Engineer: What surface of the target does this nanobody cover?

Analyst: A mostly helical face of an Hpt domain-containing protein from Lachnospiraceae, with both nonpolar and charged side chains. All structures and outcomes here are computed predictions, untested by experiment.

Engineer: The target sequence is: MTLQELYEKLGGNYEGILERFGKEERIQRFVLLFLKDDSYDLFLGEFEKQNISEAFRAIHTLKGVCMNLGFEALFAPVNEITEALRREDLQKGEEWKESLVSEYKRHIELIRKYERECHGC

The starting binder is: QVQLVESGGGLVQAGGSLRLSCAASGSDSDVDLYGWYRQAPGKQRELVAAIMGRVLTLYADSVKGRFTISRDNAKNTVYLQMNSLKPGDTAVYYCNLMGYRGREGEDYWGQGTQVTVSS

A model of the two together, with the target as the first chain:
């Protein structure tokens, strides 16, 4: 699987990200590093504890990562939760949680598949 | 407008350490991608390190294990900790901010700070 094919399956913005980074190798390195990002796990843990301040900081960081990597499909639920928690609206945040979990899991599984098929990663 | 100001450069003996700072103004550091680049005399500018989010860091092979990039969002500042410096690290170091979608996607550069490593 190529990096472009990965982005097509993710529903991401490969053309925009390639123009932004200039080199496919830079994109590839950050996409693989995303497997090590801790923002999602931090968000879930703090959100379940109803620690709004720390949950917001975690989801807001994940939003920035999604924007920078062109993960538009994952960005959508991430952004909704970010705005809900900015207003301290736990109920609204909870409404988007299932969508976030589904998209994040899908992104991680596809990126792991890409990693296994990538030569010299 | 975004402004980047580097500091912390200087003269140091091989094996020594320096910490570079990049103070950013006019940017949303929570959603930005920062980098450190360097340019030695007669060479092209090269990426040294980049940071996205909390823990997504990228390093040039030549500096892995010796350099650490980090950020302090409260101060809107990005750092490059340089340990075990070698004469080959001598260069002007530039802070870079890659623009994001809402800001035209344009890169911003600092004026640079000189790092000189003597043997």
């Amino acid at each position: 699987m190529t990096l472009q094919e990965l982005y097509e399956k993710l529903g991401g913005n490969y053309e925009g990200i390639l123009e932004r980074f200039g080199k496919e190798e830079r994109i590839q390195r950050f996409v693989l590093l995303f497997l090590k990002d801790d923002s999602y796990d931090l968000f879930l843990g703090e959100f379940e504890k109803q620690n709004i301040s720390e949950a917001f900081r975690a989801i807001h960081t994940l939003k920035g990562v999604c924007m920078n990597l062109g993960f538009e499909a994952l960005f959508a639920p991430v952004n909704e939760i970010t705005e809900a928690l900015r207003r301290e609206d736990l109920q609204k945040g909870e409404e988007w949680k299932e969508s976030l979990v589904s998209e994040y899991k899908r992104h991680i599984e596809l990126i792991r598949k890409y990693e296994r098929e990538c030569h010299g990663c | 407008q975004v402004q980047l100001v580097e500091s912390g450069g200087g003269l140091v003996q091989a094996g020594g350490s320096l910490r570079l700072s990049c103070a950013a103004s006019g940017s949303d550091s929570d959603v930005d991608l920062y980098g450190w680049y360097r340019q030695a005399p007669g060479k092209q500018r090269e990426l040294v390190a980049a940071i996205m989010g909390r823990v997504l860091t990228l390093y040039a092979d030549s500096v892995k294990g010796r350099f650490t990039i980090s950020r302090d969002n409260a101060k809107n500042t990005v750092y490059l900790q340089m340990n075990s410096l070698k004469p080959g690290d001598t260069a002007v170091y530039y802070c870079n901010l890659m623009g994001y979608r809402g800001r035209e996607g344009e890169d911003y550069w600092g004026q640079g700070t000189q790092v000189t490593v003597s043997s």

Numbering is sequential along each chain, with no antibody scheme. Each trial changes the template, the best binder so far. What about D to N at position 32 in CDR1, with Y to M at position 100 in CDR3?

Analyst: Predicted affinity is about the same, and the template stays. N32 only grazes target N68, as the aspartate does, and methionine takes over tyrosine's place against target M67.

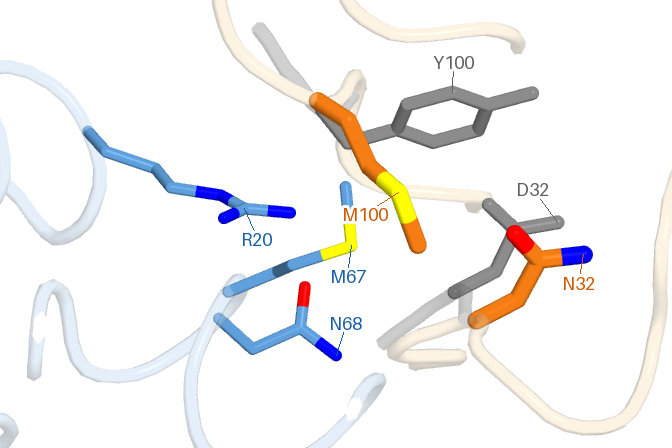
The changes at binder positions 32 and 100, with old side chains gray, new ones orange, and target R20, M67 and N68 blue. These views use one predicted model apiece and draw its polar contacts as dashes; the text goes by what most predictions agree on, which may be fewer bonds.

Engineer: L to V at both positions 33 and 56?

Analyst: That is predicted to weaken binding greatly. Binder position 33 trades target F21 for N68, while position 56 keeps target L33 and D37 but loses F30 and V65. Binder G99 also loses its backbone hydrogen bond to target R20. Valine may be too short, though neither change is isolated.

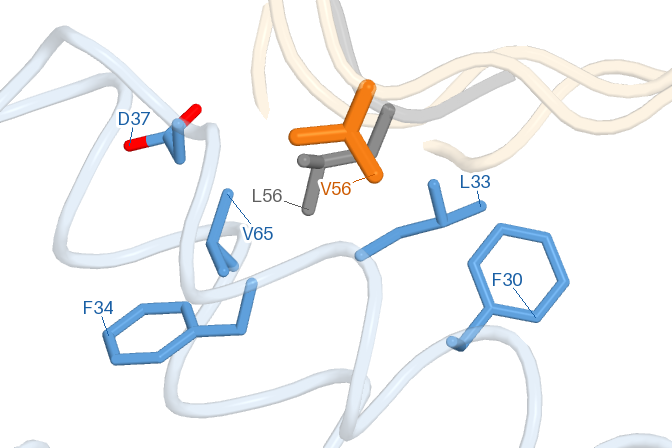
L to V at position 56, with target F30, L33, D37 and V65.

Engineer: M to F at position 52, in CDR2?

Analyst: The modelled interaction gets weaker. Both residues meet target F30, V65 and L69, but phenylalanine gives up N68, and binder L56 comes off target F30. Flexible methionine probably fits this nonpolar patch better than a rigid ring.

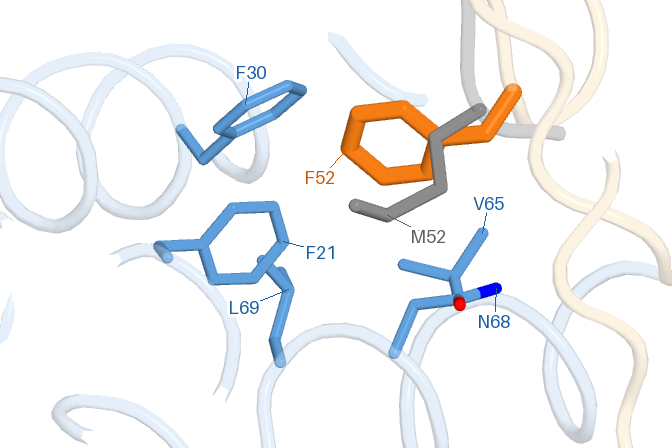
M to F at position 52, with target F30, V65, N68 and L69.

Engineer: G to L at position 53?

Analyst: Predicted affinity is far lower. Glycine just brushes target T61 and V65, and with leucine the binder cannot be placed reliably. There may be little room here for a side chain.

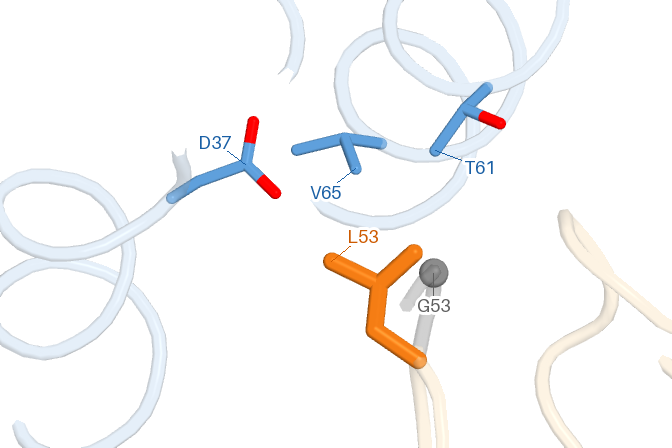
G to L at position 53, with target D37, T61 and V65.

Engineer: G to R at position 99?

Analyst: It is predicted to be harmless, but brings no gain and is not kept. The backbone hydrogen bond to target R20 goes, and the arginine finds no lasting partner. Perhaps in compensation, binder Y100 settles against target R20 and binder R103 forms a salt bridge with target E72.

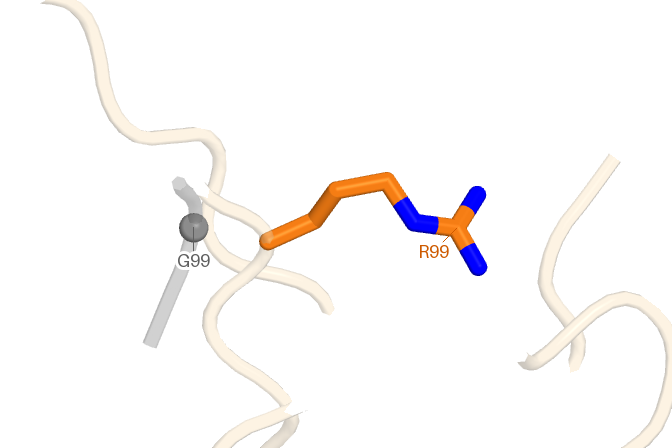
G to R at position 99, with no target residue near enough to draw.

Engineer: L to M at position 56?

Analyst: This is predicted to strengthen binding, and it enters the template. Methionine keeps leucine's contacts with target F30, L33, D37 and V65 and adds F34. Its longer, unbranched chain seems to reach further into the nonpolar patch.

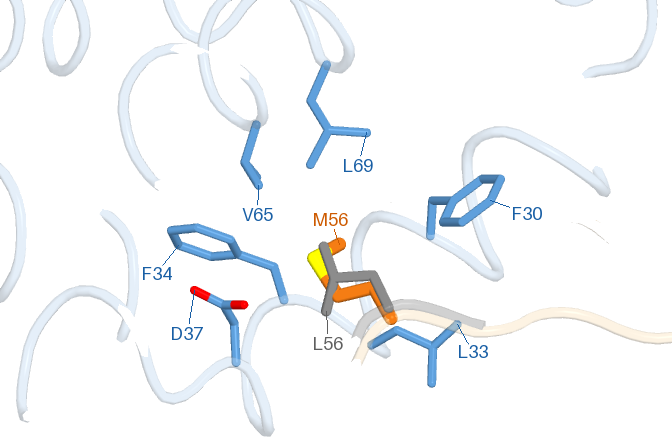
L to M at position 56, with target F30, L33, F34, D37 and V65.

Engineer: G to Q at position 53?

Analyst: That is expected to be a much weaker binder. Glutamine hydrogen-bonds to target D37 and rests against T61 and V65, but binder D28 loses a hydrogen bond to target H60, and binder R54 leaves target L42. Making room for the side chain apparently costs more than its contacts return.

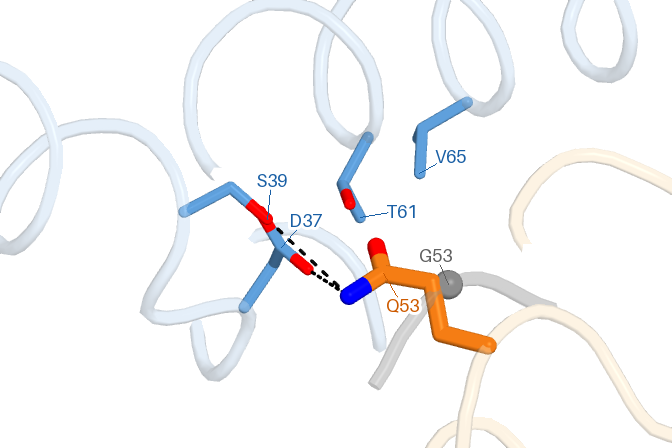
G to Q at position 53, with target D37, T61 and V65.

Engineer: R to K at position 54, with T to Y at position 57?

Analyst: The modelled interaction gets much weaker. Arginine forms a salt bridge with target D38 and leans on L42, while lysine hardly reaches either. Tyrosine, like threonine, only skims the target. The lost bridge is a plausible cause, but the changes are not separated.

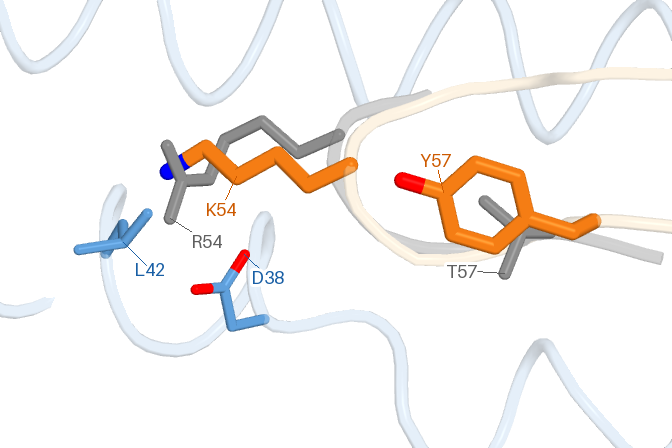
R to K at position 54 and T to Y at position 57, with target D38 and L42.

Engineer: L to K at position 33, with G to I at position 53?

Analyst: The pair is predicted to be very harmful, and no dependable binding pose emerges. A charge replaces the leucine beside target F21, and a branched side chain replaces glycine. Either could be responsible.

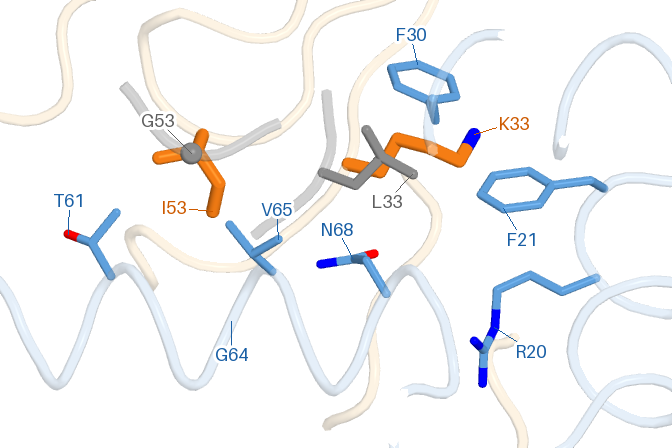
L to K at position 33 and G to I at position 53, with target F21, F30, T61 and V65.

Engineer: G to Q at position 53, now with G to K at position 102?

Analyst: Predicted affinity is far lower. Glutamine again bonds to target D37 while contacts with target H60 and L42 are lost. Position 102 has no stable contact either way, so lysine offers no evident rescue.

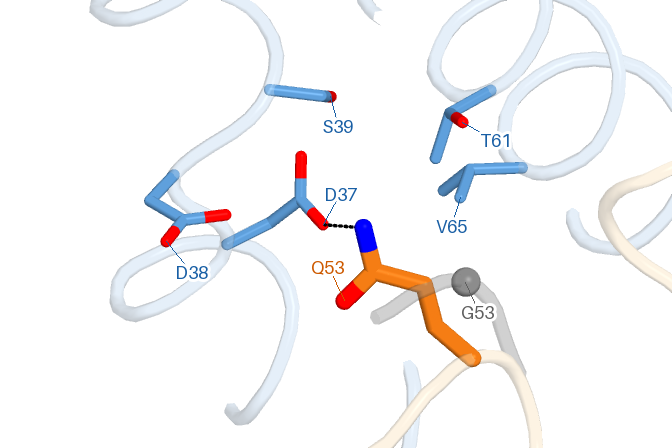
G to Q at position 53, with target D37, D38, T61 and V65.

Engineer: D to L at position 30, with G to F at position 53?

Analyst: This is predicted to weaken binding sharply. Both original residues touch the target lightly, and the variant has no trustworthy pose. That fits crowding at position 53, though position 30 may contribute.

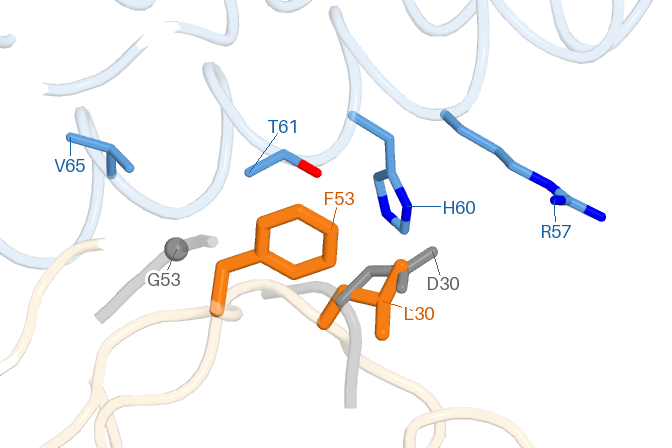
D to L at position 30 and G to F at position 53, with target H60, T61 and V65.

Engineer: D to N at position 32 alone?

Analyst: It is predicted to be helpful, and joins M56 in the template. The residue itself still only grazes target N68, but binder D30 gains a hydrogen bond to target H60, and binder L33 reaches target F30. Removing the charge may let CDR1 settle better in this setting. The first trial shows no such benefit, but it also changes position 100 and lacks M56.

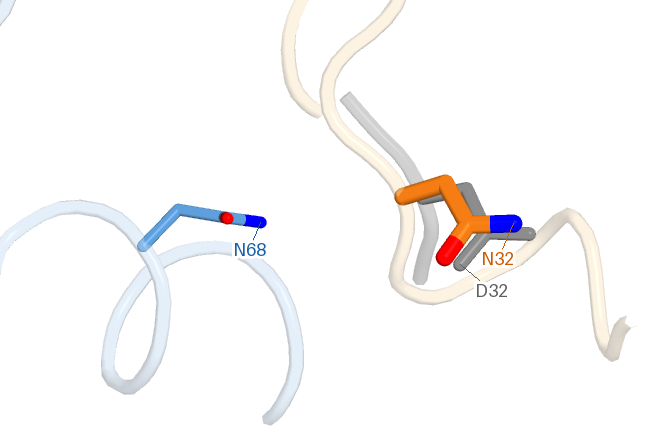
D to N at position 32, with target N68.

Engineer: V to R at position 55?

Analyst: The modelled interaction is essentially unchanged, so valine stays. Its packing against target D38 becomes a salt bridge, which may only repay the cost of pulling water off the charges.

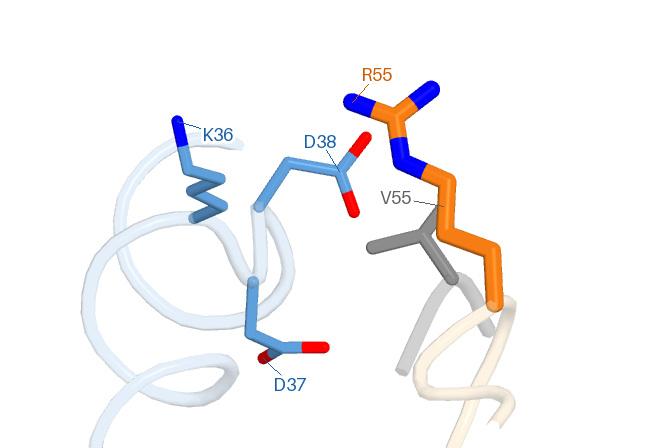
V to R at position 55, with target K36, D37 and D38.

Engineer: D to Y at position 28, with L to H at position 33?

Analyst: That is expected to be a weaker binder. Position 33 leaves target F21 and F30 for T61 and G64, and position 28 loses its light touch on target H60. The pose shifts, and binder D30 loses its bond to H60. Polar histidine may suit the aromatic patch less well, though the tyrosine could also matter.

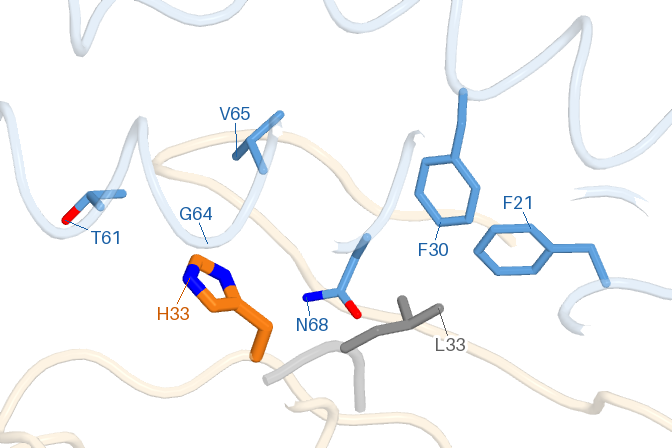
L to H at position 33, with target F21, F30, T61 and G64.

Engineer: V to L at position 31, with Y to F at position 100?

Analyst: Predicted affinity is higher, and both enter the template. Phenylalanine gives up tyrosine's hydrogen bonds to target R20 and the M67 backbone, but still lies against both residues and adds N68. Position 31 loses its contact with target G64 and its backbone bond to N68. These contacts do not readily explain the gain, and neither change can take sole credit.

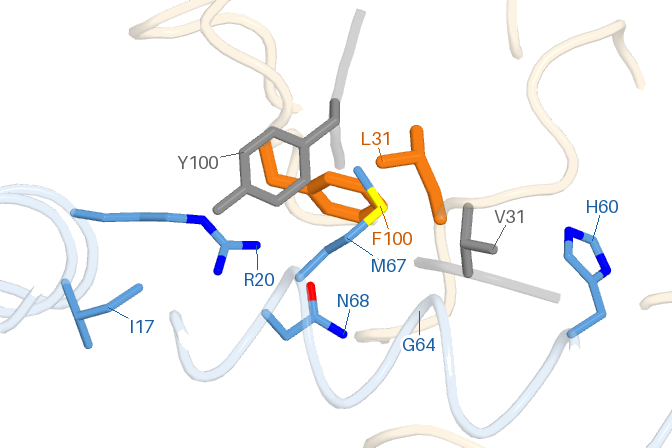
V to L at position 31 and Y to F at position 100, with target R20, G64, M67 and N68.

Engineer: L to V at position 33, with R to Y at position 101?

Analyst: Together they are predicted to be harmful. Valine exchanges target F21 and F30 for N68, while tyrosine, replacing an unengaged arginine, merely brushes target R20 and M67. Binder D30 loses a salt bridge with target K63, and binder N32 loses its hold on target T61 and G64. Valine again looks too short, but is again not isolated.

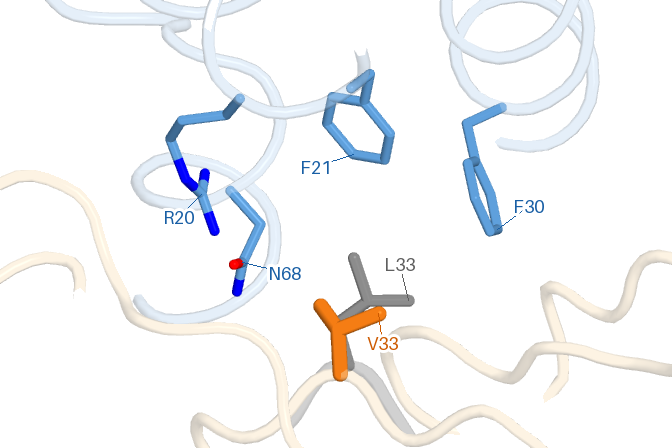
L to V at position 33, with target F21, F30 and N68.

Engineer: R to P at position 101?

Analyst: The modelled interaction gets weaker. Proline gains contacts with target I17, R20 and N68, and CDR1 gains some with target H60. Yet binder D30 and N32 lose the same contacts as in the previous trial, which may outweigh those additions.

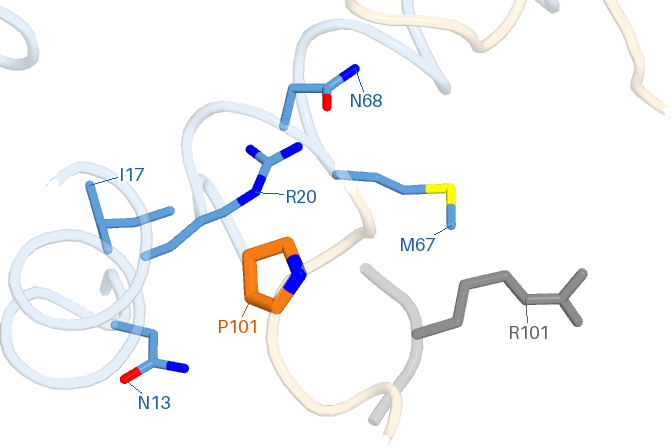
R to P at position 101, with the old binder laid onto the new pose beside target I17, R20 and N68.

Engineer: Which design comes out best?

Analyst: The one carrying L31, N32, M56 and F100. It has a confidently modelled interface and is expected to be a much stronger binder than the start. Its sequence is: QVQLVESGGGLVQAGGSLRLSCAASGSDSDLNLYGWYRQAPGKQRELVAAIMGRVMTLYADSVKGRFTISRDNAKNTVYLQMNSLKPGDTAVYYCNLMGFRGREGEDYWGQGTQVTVSS

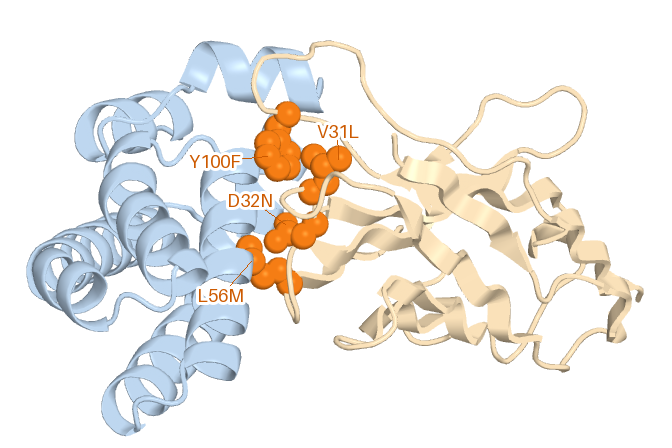
The final complex, with the target pale blue, the binder pale orange and side chains that differ from the start as orange spheres.

Engineer: So what does this target want from a binder?

Analyst: The predictions favor nonpolar side chains with reach and flexibility over target F21, F30, F34, V65 and L69: methionine at binder positions 52 and 56 and probably leucine at 33, supported by binder L58 and M98.

Around that patch, they favor binder R54 paired with target D38, binder D30 with target H60 and K63, and a neutral N32 hydrogen-bonding to target N68 and the T61 backbone. In CDR3, the G99 backbone bonds to target R20, and F100, favored together with L31, covers target R20, M67 and N68.

Above all, they favor glycine at position 53, since every design that replaces it has far lower predicted affinity. They also argue against phenylalanine at 52 and proline at 101 and, from paired changes only, against shorter or polar residues at 33, valine at 56 and lysine at 54.